The target is a bacterial lipoprotein.

Target sequence: MNRWLKPLAAVAMSAGLLTACATPNASVEIQGEVWFKERIALPPQAVLSVQIQDVSKMDAPAVVLAAFERDDVTTPAPFGFVIPRDQFEAGHTYSVGAKITLDGKLMFINTQSYPIDLGDSAPISVLVQRVGG

Starting binder sequence: GPNGGGPLVLTISPESEEDIVRVLRRYFLRDLAERLPESMQTEEGFDRILRRLIRRLRRAVRRAPGRKSLTFSQEEVREALEEVIEEEIAEAAQ

Predicted complex (target, then binder):
């Protein structure tokens, strides 16, 4: 009798598409690079620190969700994080923070906000600026 | 030269899906190419190795008392990947 896909199938596909866009337990990739404007080479012992931060509370320190540190850095310095989506709380604001230290002394830090869009895996270009310059 | 992006920080939970295979392939393409026999260097061969790696990491999370997830550095993931590759090669030789 019915030789066609019914409008019911179209409605179900629309509902399924909305549900599929919110996949639980999927992982979020947060990737990009850290750079500075100065045309200098970092000493090999300089340390890059990149953090995924929960910055939802303006009057409190950021809560670090994930981080790494490395030495022997050349810029642009790539980074990559893969984190289960359920570790991100709804209504919270997350950002990438980066800094470079030399022998424990802060040399560069980001002075702009780099918010993370959990629905967008586009690379984030993090500019760090020289401290005191 | 470097394969893939910068250092990877990988957080895995027991419920982590294998949807991250494409991401891990980008970070470990050089390791796969250097260590696998040429006959295994296909898209399906890389995919199988990486899925086996993900399952191994999930098992480690399930065995960690009181932990909801574990975070692995790139070197820790590379170490586990090398073990998986060795096992695959040994199994293919049987």
């Amino acid at each position: 009798m019915n030789r066609w896909l019914k409008p019911l199938a179209a409605v179900a596909m629309s509902a399924g598409l909305l549900t599929a866009c919110a996949t639980p337990n999927a992982s979020v990739e947060i990737q990009g690079e850290v750079w500075f404007k100065e045309r200098i080479a970092l000493p090999p012992q300089a340390v890059l620190s990149v953090q995924i931060q929960d910055v939802s509370k303006m009057d409190a320190p950021a809560v670090v969700l994930a981080a790494f540190e490395r030495d022997d850095v050349t810029t642009p310095a790539p980074f990559g994080f893969v984190i289960p989506r359920d570790q991100f709380e709804a209504g919270h604001t997350y950002s990438v923070g980066a800094k470079i230290t030399l022998d424990g002394k802060l040399m560069f830090i980001n002075t702009q906000s780099y918010p993370i869009d959990l629905g967008d895996s586009a690379p984030i270009s993090v500019l760090v600026q020289r401290v005191g310059g | 030269g470097p394969n893939g992006g910068g250092p990877l920080v990988l957080t895995i939970s027991p419920e982590s899906e294998e949807d991250i295979v494409r991401v891990l392939r980008r970070y470990f393409l050089r390791d796969l190419a250097e260590r696998l026999p040429e006959s295994m260097q296909t898209e399906e061969g890389f995919d199988r190795i990486l899925r086996r790696l993900i399952r191994r990491l999930r098992r480690a999370v399930r065995r960690a008392p009181g932990r909801k997830s574990l975070t692995f550095s790139q070197e820790e993931v590379r170490e586990a990947l090398e073990e998986v590759i060795e096992e695959e090669i040994a199994e293919a030789a049987q």

Every structure and outcome described here was computed, and none was measured.

The first step was S69N, in a binder loop, and the modelled interface deteriorated sharply. S69 had formed a hydrogen bond with the target's Q87, whereas the variant had no reliable placement on the target. Asparagine can also form hydrogen bonds, but it is longer and branched, and may not have suited the spacing there. The starting design remained the running best.

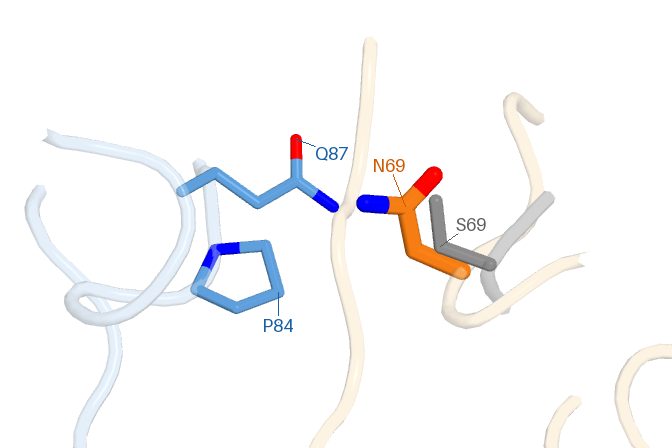
S69N near the target's P84 and Q87, with the variant overlaid on the earlier pose, the old side chain gray, the new one orange and target residues blue. Here and below, any dashes link polar atoms that lie close in one sampled model; some don't hold up in repeat predictions, and the text doesn't count them.

Next came I54V, in the binder's second helix, which came out ahead in the prediction. Neither residue kept up any contact with the target, but the binder's P7 gained a contact with the target's F79. Removing one carbon may have adjusted the binder's own packing, although the contacts do not show how that would reach P7. I54V was carried forward in the new running best.

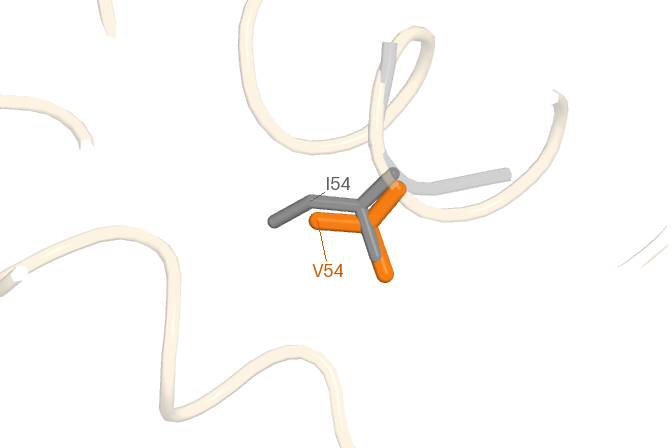
I54V, with no target residue near enough to be drawn.

S16R, in the loop before the binder's first helix, made the modelled interaction much weaker. Serine had lain at the fringe of the target's N25 and P84, and arginine only grazed the target's A26. The long, charged side chain found no salt bridge, and the loop may be better served by a small residue. The mutation was dropped.

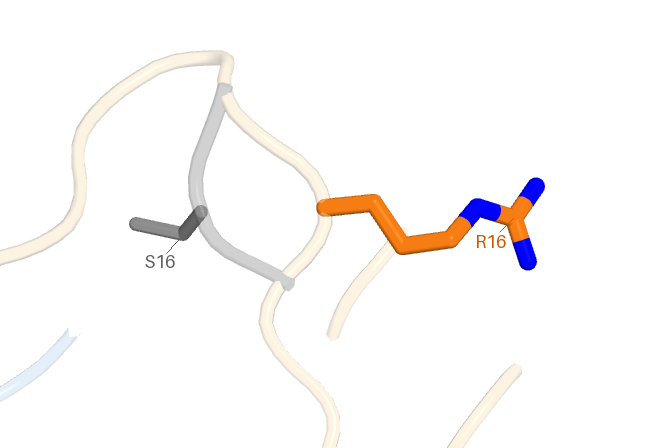
S16R, with the old binder overlaid on the new pose and no target residue within drawing range.

The following step combined S16M with S69N, and the pair fell far behind in the prediction. With no dependable pose, neither the light contacts of S16 nor the bond from S69 to the target's Q87 had an identifiable replacement. S69N had already had this effect alone, so the step said little about methionine. Both serines stayed.

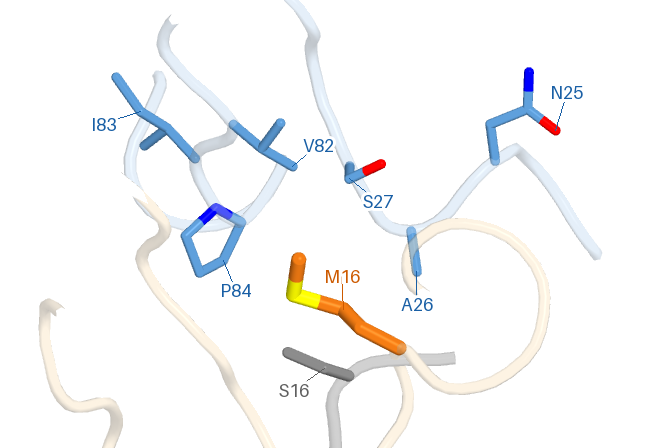
S16M beside the target's N25, A26, S27, V82, I83 and P84.

P7Q and E17L, both in binder loops, were together expected to hurt. Glutamine kept proline's backbone hydrogen bond to the target's G80 and its contact with P78, but lost F79. E17 had rested against the target's N25, while leucine merely brushed A26. Losing proline's rigid ring or placing a hydrophobic group at a polar edge could each have been costly, and neither mutation was kept.

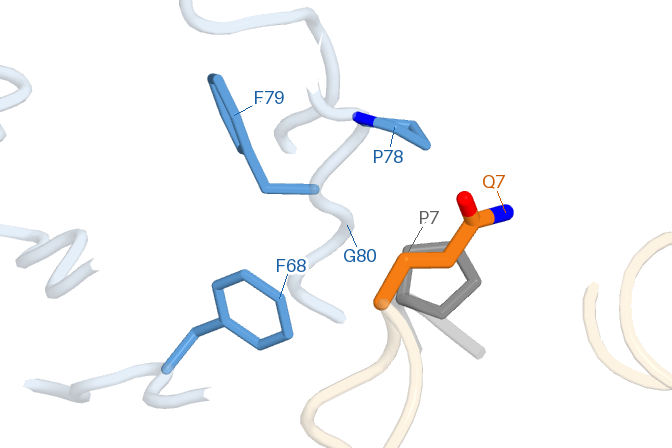
P7Q with the target's F68, P78, F79 and G80.

With G5A, in the binder's N-terminal loop, the modelled interface deteriorated greatly. Position 5 had no lasting target contact before or after, yet the binder's P7 lost its contact with the target's F79. Glycine can adopt backbone angles that are unfavorable for other residues, and the loop may need that freedom to seat P7. Glycine was retained.

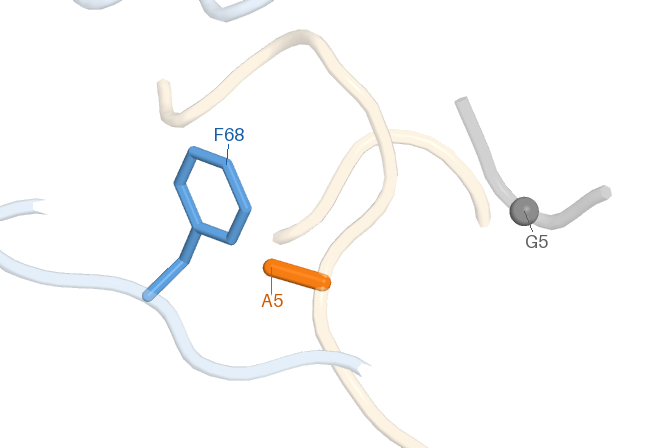
G5A near the target's F68, with the old binder overlaid on the new pose.

V9L and T11V changed the binder's first strand, and the modelled interaction became far weaker. This strand paired with the target as in a β-sheet, with backbone hydrogen bonds from position 9 to the target's G80 and V82 and from position 11 to V82. All of these survived, and V11 lay against the target's I83 and P84 as threonine had.

The visible loss was at position 9, where valine had touched the target's F68 and F81 but leucine touched only F81. Valine's β-branched shape favors strands and may fit these aromatic rings better, though the step did not separate the two mutations. The running best was unchanged.

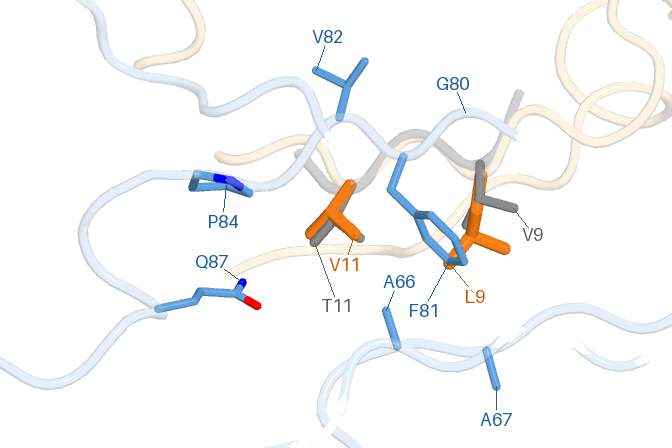
V9L and T11V among target residues including G80, F81, V82, P84 and Q87.

The loop mutations G5M and E17S were expected to hurt considerably. Methionine made a faint contact with the target's P78, and serine exchanged glutamate's packing against the target's N25 for a backbone hydrogen bond to it. The binder's L8 settled against the target's V82, but P7 lost its packing with both P78 and F79. This echoed G5A and again suggested that replacing G5 unseats P7, although E17S may have contributed. The pair was discarded.

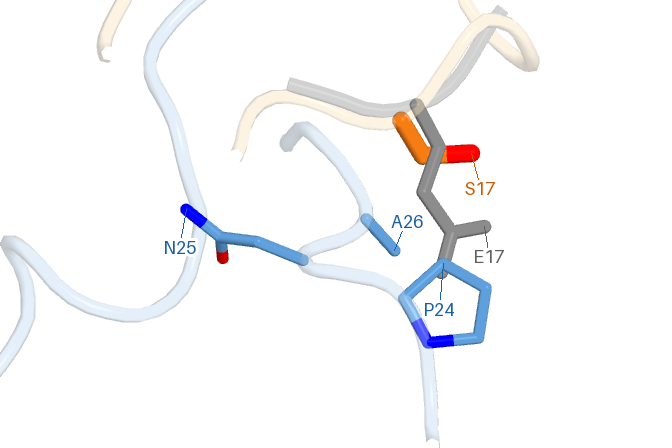
E17S next to the target's P24, N25 and A26.

T11V was then paired with E76D, in the binder's third helix, and the modelled interface improved. V11 kept the backbone bond to the target's V82 and the contacts with I83 and P84, while position 76 had no persistent target contact in either form. Swapping threonine's hydroxyl for a methyl group plausibly suits those nonpolar neighbors, but the unchanged contacts cannot assign the gain to either mutation. The result also made V9L the likelier cause of the earlier loss in this strand. T11V and E76D joined I54V in the running best.

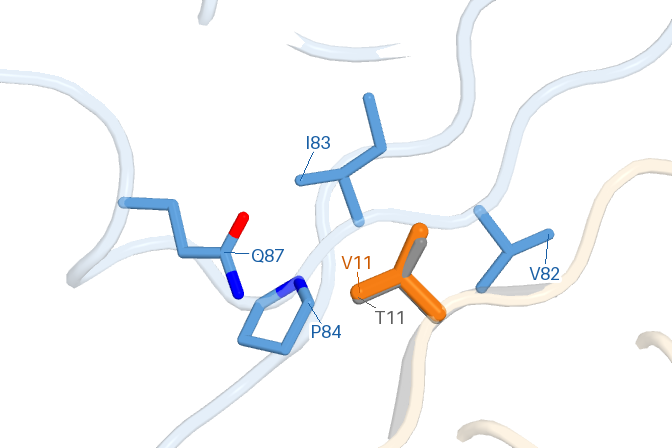
T11V with the target's V82, I83, P84 and Q87.

D19N, in the binder's first helix, came out far behind in the prediction. Both residues only skimmed the target's A26 and S27, but the binder shifted on the target and its I20 came to lie against S27. The mutation removed a negative charge with little change in size. Such a charge can stabilize the start of a helix, which may have mattered here, since the direct contacts explain little. D19 stayed.

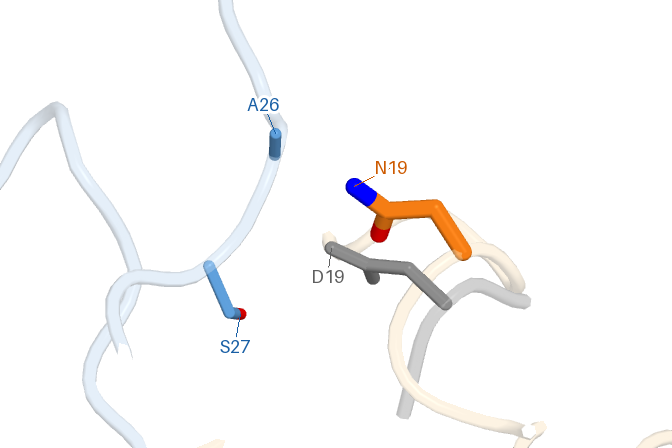
D19N beside the target's A26 and S27.

The modelled interaction got weaker with P7M. Like glutamine before it, methionine preserved the backbone bond to the target's G80 and the contact with P78 while losing F79. A new hydrogen bond from the binder's Y27 to the target's E29 did not make up the difference. A polar and a nonpolar replacement had now lost the same contact, suggesting that proline's shape and rigidity counted for more than hydrophobicity alone. Proline was kept.

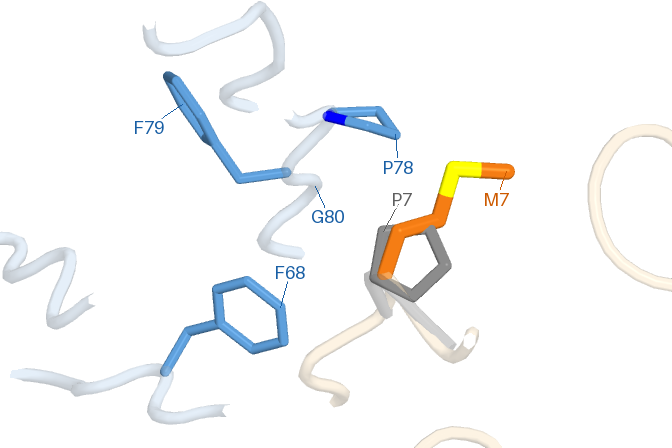
P7M with the target's F68, P78, F79 and G80.

S16M was next tried alone, and the modelled interface deteriorated markedly. Methionine nestled against the target's S27 and P84, where serine had made only glancing contacts with N25 and P84. The binder's D19 also gained hydrogen bonds to the target's S27 and the backbone of A26, but E17 lost its contact with N25. As with arginine, a longer side chain may have disturbed the loop, and the added contacts did not yield a better prediction. The mutation was not adopted.

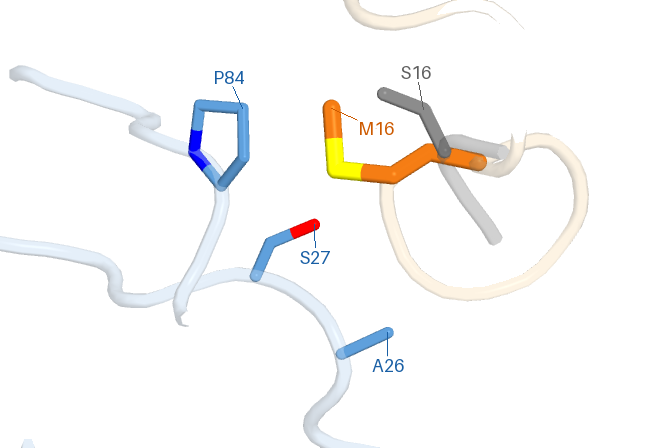
S16M near the target's A26, S27 and P84, with the old binder overlaid on the new pose.

G6M and P7F, neighbors in the binder's N-terminal loop, were expected to hurt badly. G6 had only brushed the target's F68, whereas methionine took over P78 and F79, proline's former partners. F7 kept the backbone bond to the target's G80 but lay against F68 and R70. The pose moved, the binder's Y27 bonded to the target's E29, and E17 lost the target's N25. The added bulk seems to have rearranged the interface at a net cost, and the running best stood.

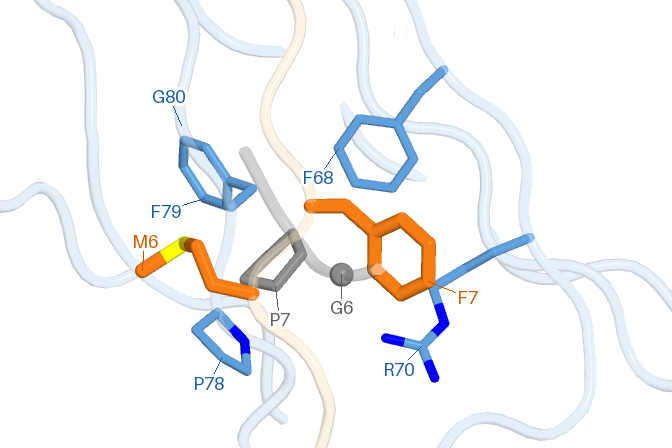
G6M and P7F among the target's F68, R70, P78, F79 and G80.

G6W with P7Y put aromatic rings at both positions and left the modelled interaction much weaker. Tryptophan spread across the target's Q31, P78, F79 and G80. Tyrosine met the target's F68 and R70 and made backbone bonds to P78 as well as G80. Again the binder moved and its Y27 bonded to the target's E29. The broader contact apparently could not replace the geometry of a glycine followed by proline, so both original residues remained.

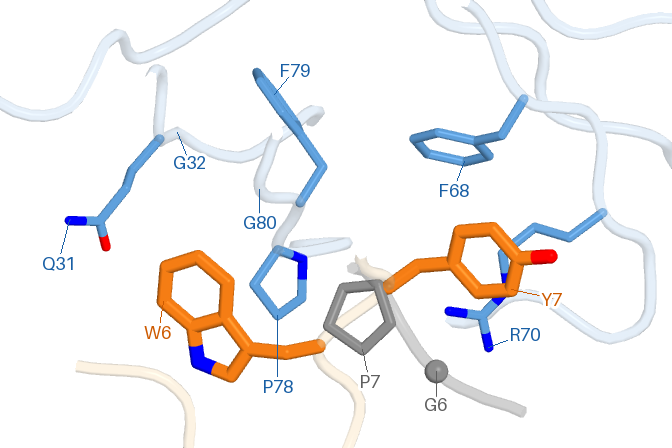
G6W and P7Y with target residues including Q31, F68, R70, P78, F79 and G80.

L8F in the binder's first strand, together with E15L in the following loop, fell well behind in the prediction. L8 had lightly touched the target's G80 and V82, and E15 its N25, but the variant could not be placed with any certainty. A bulkier ring may have crowded the strand, or the loop may have needed its polar residue. The two effects could not be separated, and neither mutation was retained.

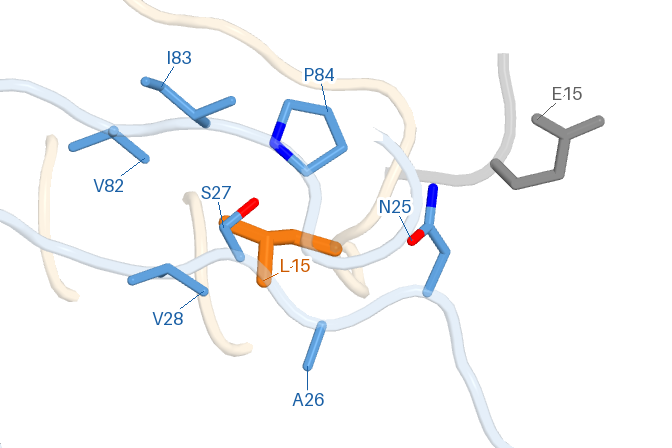
E15L near target residues including N25, A26, S27 and P84, with the variant overlaid on the earlier pose.

With L10R in the binder's first strand and R26A in its first helix, the modelled interface deteriorated severely. L10 had made a hydrophobic contact with the target's V82, and R26 a salt bridge with the target's E29. The variant had no trustworthy pose. One mutation put a charge at a nonpolar contact and the other removed a charge from an ion pair, so either could account for the result. Both were rejected.

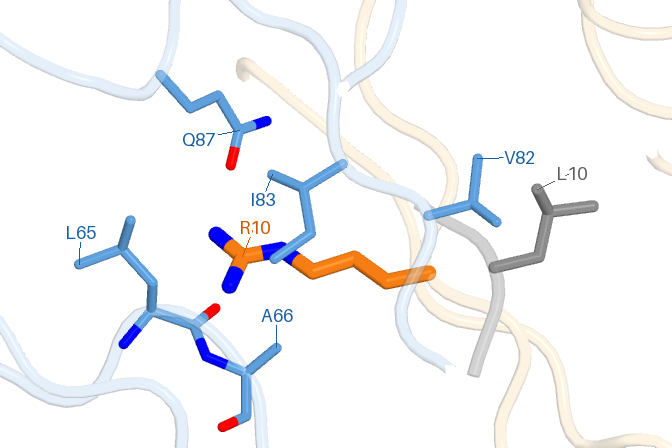
L10R near the target's L65, A66, V82, I83 and Q87, with the variant overlaid on the earlier pose.

The best design overall carried T11V, I54V and E76D. It came out far ahead of the starting design in the prediction, with a confidently modelled interface.

Final binder sequence: GPNGGGPLVLVISPESEEDIVRVLRRYFLRDLAERLPESMQTEEGFDRILRRLVRRLRRAVRRAPGRKSLTFSQEDVREALEEVIEEEIAEAAQ

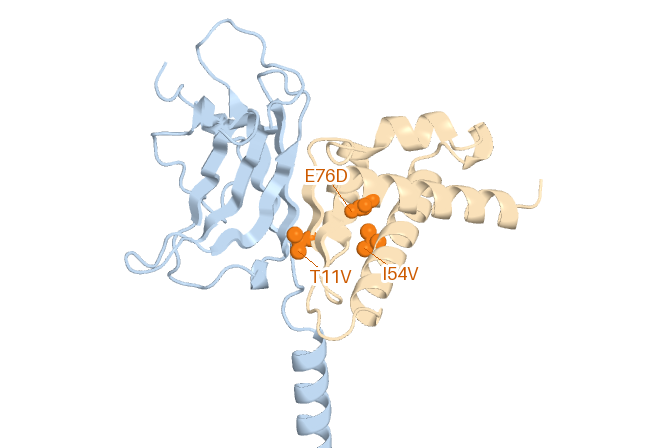
The whole final complex, with the target pale blue, the binder pale orange and the side chains that differ from the start as orange spheres.

For this target, the predictions favor a binder strand that pairs with the backbone of the target's G80 and V82 through binder positions 7, 9 and 11. Its preferred side chains are nonpolar and modest in size: P7 against the target's P78 and F79, V9 against F68 and F81, L10 against V82, and V11 against I83 and P84. The evidence for the three strand side chains comes from paired mutations and is less direct than that for proline.

Around this core, the favored design has a small hydrogen-bonding S69 facing the target's Q87 and a positive R26 paired with the target's E29, which V23 also touches. The binder's E17 rests against the target's N25, and its N3 against R70. The predictions also favor keeping glycine at binder positions 5 and 6, a small residue at 16 and aspartate at 19, even though these hardly touch the target. They argue against replacing P7, lengthening the side chain at 69, or adding bulk to the loops flanking the strand, where extra contacts repeatedly accompanied a weaker modelled interaction.